# A helical minibinder against a Sphingomonadales amino-acid N-acetyltransferase

The starting design is a 77-residue, four-helix minibinder that sits across several loops and helices of its target, an amino-acid N-acetyltransferase from Sphingomonadales. Every structure and binding outcome here is a prediction, with no experimental measurement behind it.

Target sequence: MIASLLNAESLSDLTAELAAAGLPTSDLAEPDRRFFRFEDVAGIIGYGGIEGDGPDRLLRSLVVKPERRGAGLGAAILGAIEQAATDNGVAALYLLTTTAEPFFRRHGYKTAERANAPAAIARSAEFRTLCLASAALLSKRIA

Starting binder: SEELKKELEELQYFLQAFFNIPLLKDYIEDEEIKKLFDDFLEEFKEIEKIEDEDEKLEKKIELYKKFFKEFEEILNN

The predicted pose of the binder on its target:
Amino acid sequence: MIASLLNAESLSDLTAELAAAGLPTSDLAEPDRRFFRFEDVAGIIGYGGIEGDGPDRLLRSLVVKPERRGAGLGAAILGAIEQAATDNGVAALYLLTTTAEPFFRRHGYKTAERANAPAAIARSAEFRTLCLASAALLSKRIA
Amino acid sequence: SEELKKELEELQYFLQAFFNIPLLKDYIEDEEIKKLFDDFLEEFKEIEKIEDEDEKLEKKIELYKKFFKEFEEILNN
Repeated sequence: MIASLLNAESLSDLTAELAAAGLPTSDLAEPDRRFFRFEDVAGIIGYGGIEGDGPDRLLRSLVVKPERRGAGLGAAILGAIEQAATDNGVAALYLLTTTAEPFFRRHGYKTAERANAPAAIARSAEFRTLCLASAALLSKRIA
Repeated sequence: SEELKKELEELQYFLQAFFNIPLLKDYIEDEEIKKLFDDFLEEFKEIEKIEDEDEKLEKKIELYKKFFKEFEEILNN
């Protein structure tokens, strides 16, 4: 599996996939975002990104192309984005989830206290929007 | 109109926390949640065909709220 860093000209494909899934697209061009395209021998699988500029980054904007969904690719994509994040200087990944907590826990993620979230995570639009208890904050040290 | 756009953006961030699901569909054990997600995407696709941007915006907000309400009902049953 190959992860490729997207540049400003190639964000249009990510934007289209996120929009089709009803996911946020308004901040993709803002600084401190890095987005990746994931591919295997059968072609493009999907996209994912990290937000922030320090050792702690928010994992966000994960999307799988419709024709690739249901193929058991989740663990492989998570491993690929964790490796891409490590290559980009990330020491810990954070994410917010409501329904996928068991999956992330099986892959080494643990509950993080919202009160102890690093400033870079606490400043994100997603964290501020989801400040209520319905979404779990999870983290994993990857470096 | 700007207030509705802000409300939609907030609902999209709520959905992002749910929609680690498209990556992880095989790991969701609850068949009702799987169906709810599939129905949401199908309805969303139909709403995108609407030409009137104000109607489209209002319909999207209604769809997101319906999704979160139905999700909460599944969890409470």

Binder helix 1 runs along the target's G22–S26 loop and reaches target A125, E126, T129 and L130. Its end and the following loop meet target T98 and T99. Helix 2 lies against the target's glycine-rich R69–G74 stretch and F103, while helices 3 and 4 approach target A20–G22.

## The target-facing sides of helices 1 and 2

The first mutant changes binder L to F at position 23, and the model says this weakens the interface. The leucine rests against target L62 and G74, whereas the mutant has no reliable placement on the target. A rigid aromatic ring may be too bulky here.

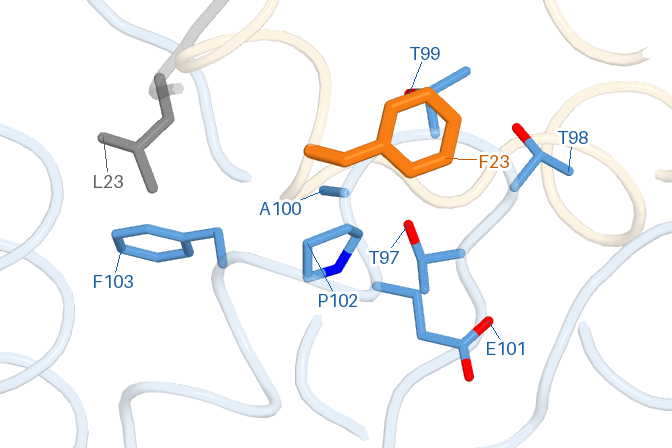
L to F at position 23, overlaid on the earlier pose, with the old side chain gray, the new one orange and target T97–F103 blue. These views use one predicted model apiece and draw its polar contacts as dashes; the text goes by what most predictions agree on, which may be fewer bonds.

Given L to V at position 23, the binder is expected to bind less well than the best design so far, and its position is again uncertain. Valine is shorter and branches nearer the backbone, so it may not reach target L62 and G74. With both larger and smaller replacements losing, leucine's shape seems to matter.

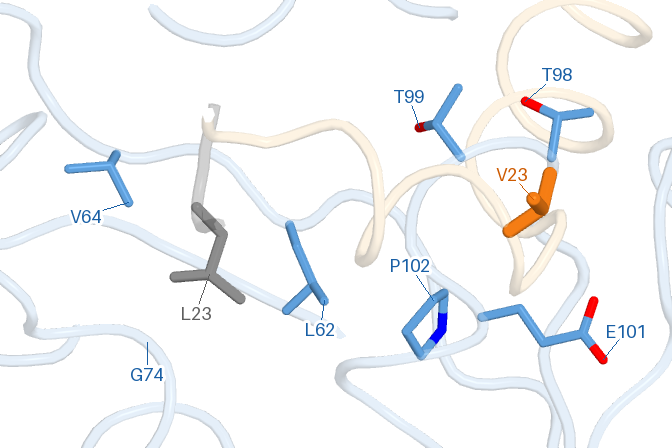
L to V at position 23, overlaid on the earlier pose, with target L62, V64 and G74.

Our model estimates that Y to Q at position 13 diminishes binding. The tyrosine spans target P24, A125, E126 and T129, bridging a loop and a helix. No dependable arrangement emerges with glutamine, which probably cannot replace the ring's broad surface.

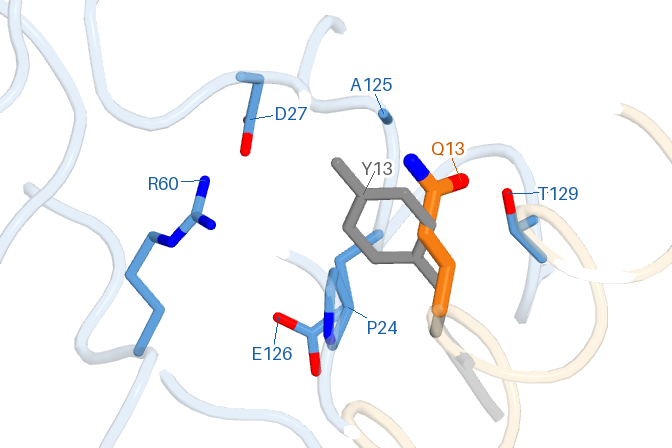
Y to Q at position 13, overlaid on the earlier pose, with target P24, A125, E126 and T129.

For D to H at position 26, predicted affinity is lower than for the best design so far. The aspartate touches target G70 and hydrogen-bonds to the backbone of target G72. Glycine-rich loops often offer backbone NH groups to anions, which could favor a carboxylate over histidine, though this mutant's geometry is too uncertain to confirm that.

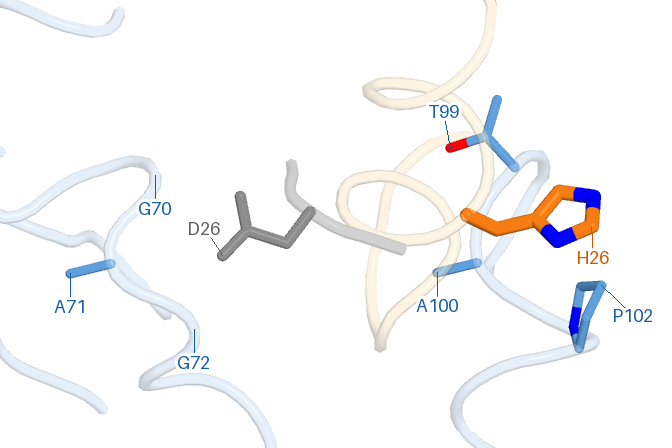
D to H at position 26, overlaid on the earlier pose, with target G70, A71 and G72.

The model says Q to D at position 16 weakens the interface. The glutamine lies against target P24 and E126 and hydrogen-bonds to target E126 and S61, including the serine's backbone. The mutant cannot be placed with confidence. Aspartate is shorter, lacks the amide donor and may be repelled by target E126.

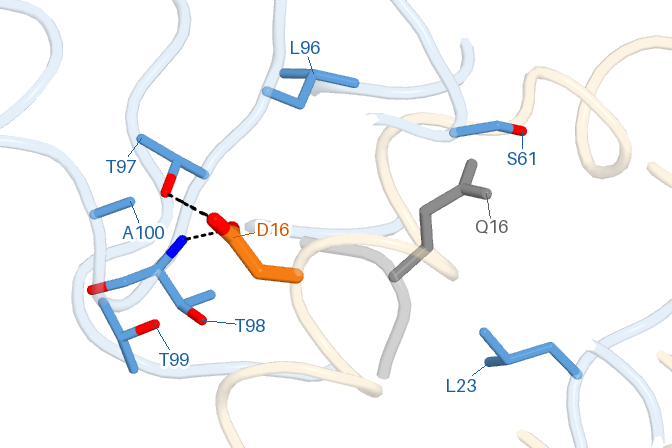
Q to D at position 16, with target L23, S61 and L96–A100.

With F to Y at position 14, the mutant is expected to fall short of the best design so far in binding. The phenylalanine leans on target T129 and L130, but with tyrosine the binding mode is unresolved. The added hydroxyl may crowd this patch or be buried without a partner.

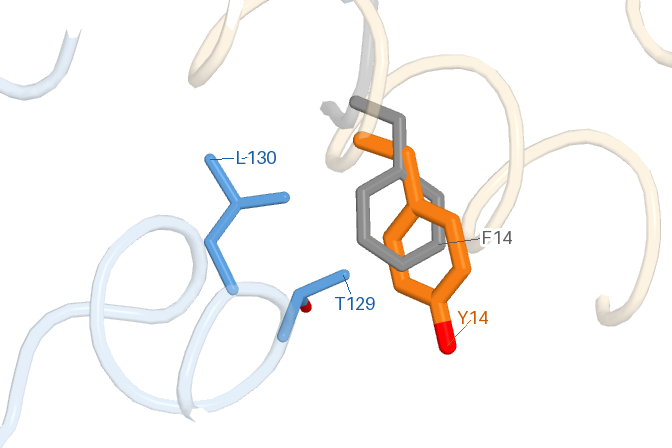
F to Y at position 14, overlaid on the earlier pose, with target T129 and L130.

By our model's estimate, D to V at position 26 reduces binding, and the resulting complex is uncertain. Valine's side chain cannot reproduce aspartate's hydrogen bond to target G72, a plausible cause of the drop.

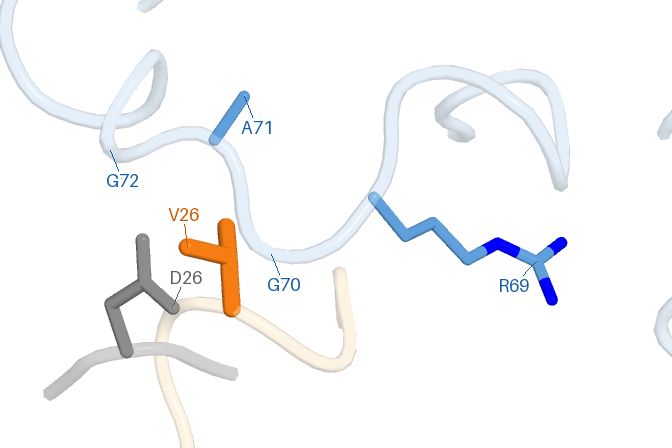
D to V at position 26, overlaid on the earlier pose, with target R69–G72.

The mutant with F to W at position 14 has lower predicted affinity than the best design so far. It gives no trustworthy contacts to compare with phenylalanine's. Since tyrosine also loses, the surface at target T129 and L130 appears to suit a plain ring with no extra bulk or polar group.

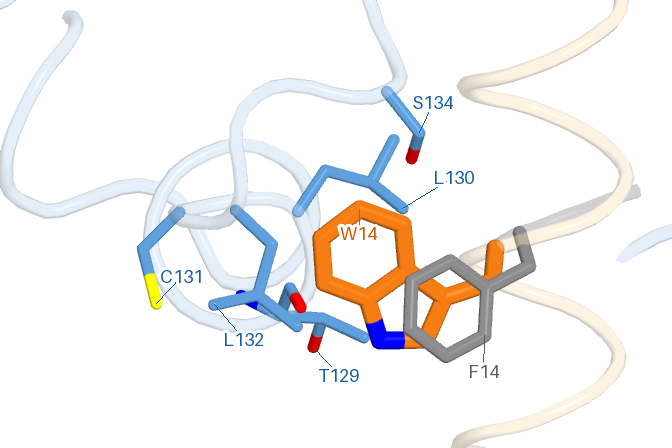
F to W at position 14, overlaid on the earlier pose, with target T129–L132 and S134.

According to the model, D to L at position 26 weakens the interface, leaving the binder without a clear orientation. Leucine branches at the same carbon as aspartate but is nonpolar, which suggests that shape alone does not satisfy target G70 and G72.

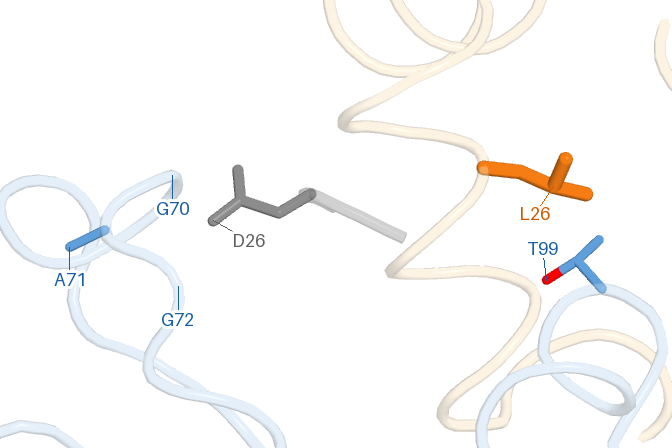
D to L at position 26, overlaid on the earlier pose, with target G70–G72 and T99.

## The connecting loop and its flanking helices

Given N to E at position 20, the mutant is expected to bind about as well as the best design so far, and the mutation is not kept. The asparagine only grazes target L62, L95, L96, T97 and F104, and glutamate just brushes L62. There seems to be little to lose in this arrangement.

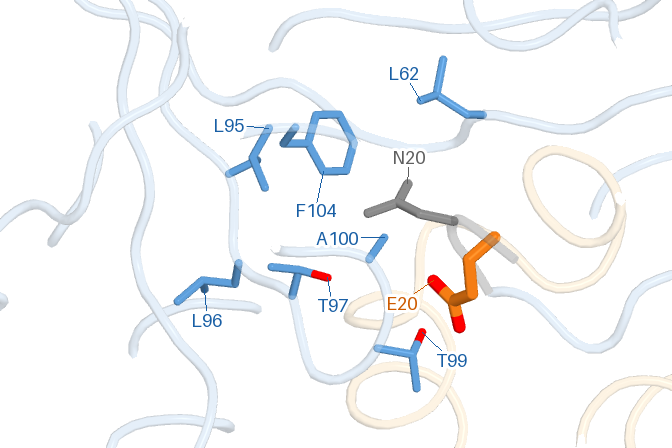
N to E at position 20, with target L62, L95–T97 and F104.

Our model estimates that D to M at position 26 diminishes binding, and it finds no convincing fit. Methionine is flexible but a poor substitute for aspartate as a hydrogen-bond partner of target G72. Histidine, valine, leucine and methionine all remove the carboxylate, the simplest explanation for their shared result.

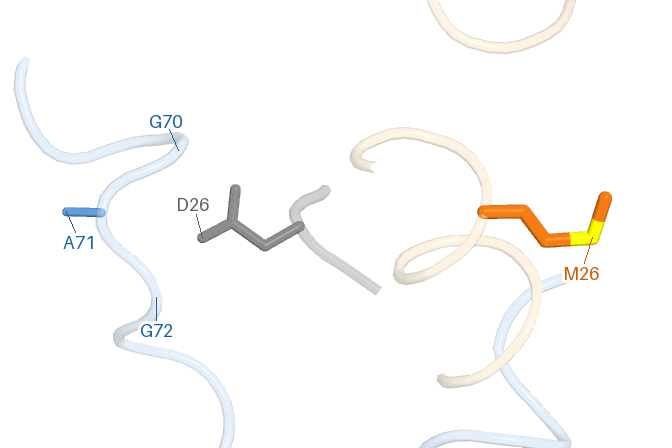
D to M at position 26, overlaid on the earlier pose, with target G70–G72.

For Q to F at position 12, computed affinity is below that of the best design so far. The glutamine sits against target L23 and P24, and the mutant's placement is unreliable. Those nonpolar neighbors might seem to invite a ring, so the contacts do not explain the loss, although crowding is possible.

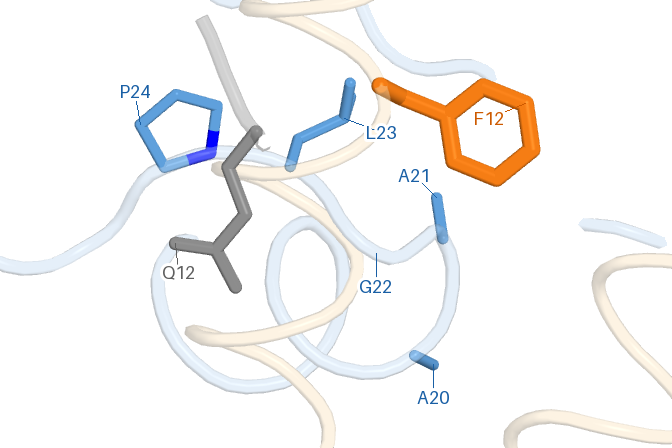
Q to F at position 12, overlaid on the earlier pose, with target A20–P24.

## Around target A21 and G22

The model says F to Y at position 37 strengthens the interface. This helix 3 phenylalanine has no consistent contact with the target, while tyrosine hydrogen-bonds to the backbone of target A21. The new hydroxyl probably accounts for the gain, even though binder F44 loses its contact with target A20. This mutant becomes the best design so far, and Y37 is carried forward.

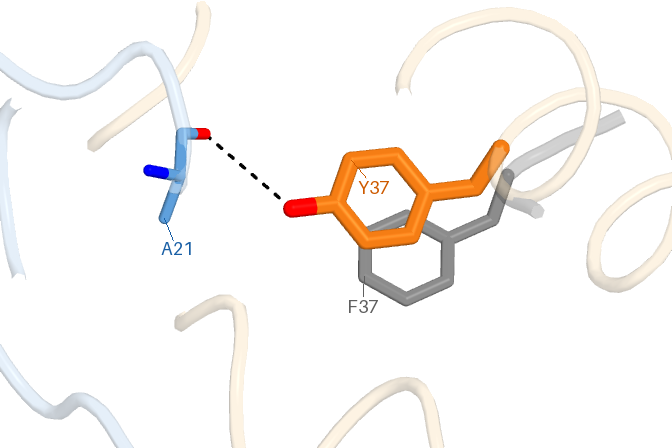
F to Y at position 37, with target A21.

With L to M at position 15 added, binding is expected to roughly equal that of the best design so far. Leucine rests on target G22 and L23, which methionine only skims. Meanwhile binder N20 gains contact with target A100, and binder Y27 with target G72. These shifts may cancel out, and leucine stays.

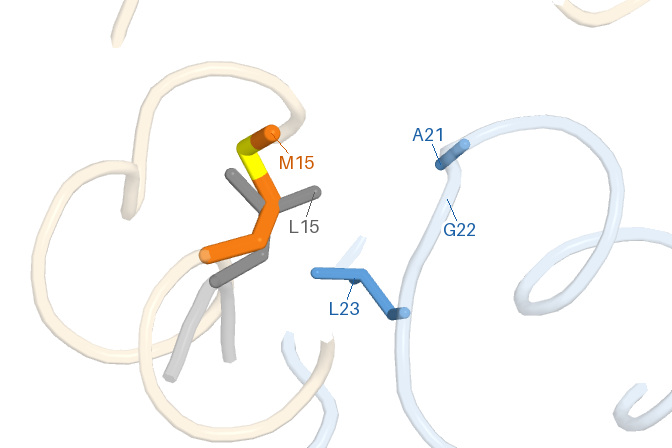
L to M at position 15, with target A21, G22 and L23.

## Side chains of helices 2 and 3

Our model estimates that Y to F at position 27 reduces binding. In the best design so far, this tyrosine hydrogen-bonds to the backbone of target G72 and A75 and lies against target G74 and F103. Phenylalanine keeps only the F103 contact, and binder L23 also loses touch with target G74. The hydroxyl likely helps seat helix 2, and tyrosine is retained.

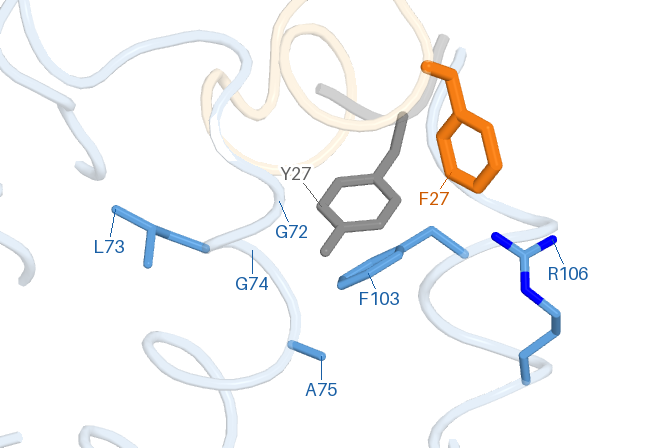
Y to F at position 27, with target G72–A75 and F103.

For F to L at position 44, predicted affinity is higher than for the best design so far. Phenylalanine presses on target G22, whereas leucine makes only glancing contact with target A19, A20 and G22. The contacts alone do not explain the gain, though a smaller side chain might let its neighbors settle better. L44 is carried forward with Y37.

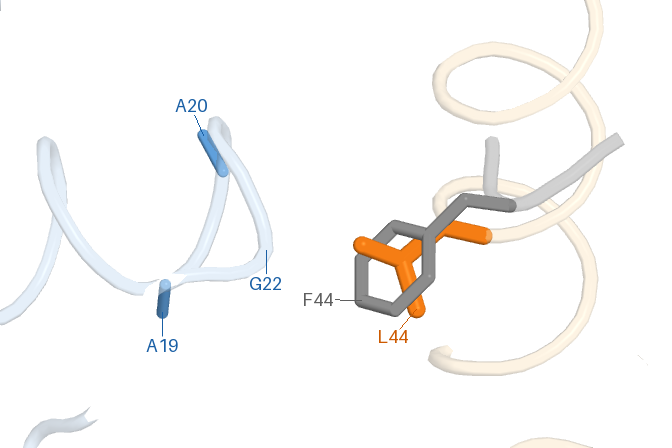
F to L at position 44, with target A19, A20 and G22.

The model says K to Y at position 25 greatly strengthens the interface, and the mutation is kept. Lysine makes no lasting target contact. Tyrosine lies against target R69, and binder D26 now reaches that arginine too. An aromatic face pairs well with a guanidinium group, and removing lysine may also ease repulsion between positive charges. This mutant cannot separate the two effects.

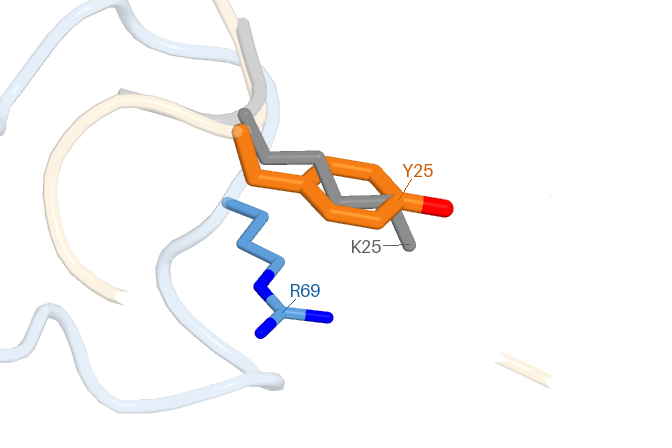
K to Y at position 25, with target R69.

## The whole interface

The best design overall combines F to Y at position 37, F to L at position 44 and K to Y at position 25. It is predicted to bind far better than the start, and its interface is modelled with confidence.

Final binder: SEELKKELEELQYFLQAFFNIPLLYDYIEDEEIKKLYDDFLEELKEIEKIEDEDEKLEKKIELYKKFFKEFEEILNN

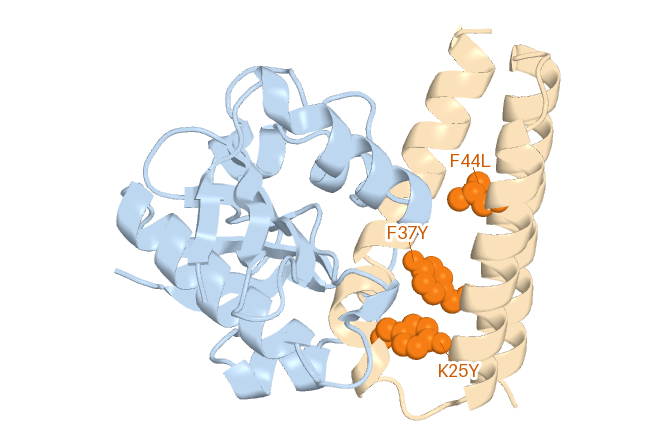
The final complex, with the target pale blue, the binder pale orange and the changed side chains Y25, Y37 and L44 as orange spheres.

On binder helix 1, the predictions favor tyrosine at position 13, which in the final complex also hydrogen-bonds to target D27, and phenylalanine at 14 against target T129, L130 and A133. They favor glutamine at 12 beside target L23 and P24, and at 16, where it bonds to target S61 and E126. Just beyond, the backbone of binder A17 and F19 bonds to target T98.

On helix 2, they favor leucine at 23 against target L62, G74 and I77, and tyrosine at 25 against target R69. The glycine-rich stretch appears to want polar partners for its backbone: aspartate at 26 for target G70–G72, and tyrosine at 27 for target G72 and A75. Binder Y37 and Y64 similarly engage the backbone of target A21 and G22, while leucine is preferred to phenylalanine at 44.

Methionine at 15 and glutamate at 20 look tolerated, with no predicted benefit. The predictions argue against phenylalanine at 12, glutamine at 13, larger rings at 14, aspartate at 16, resizing leucine 23, or removing the carboxylate at 26 or the hydroxyl at 27.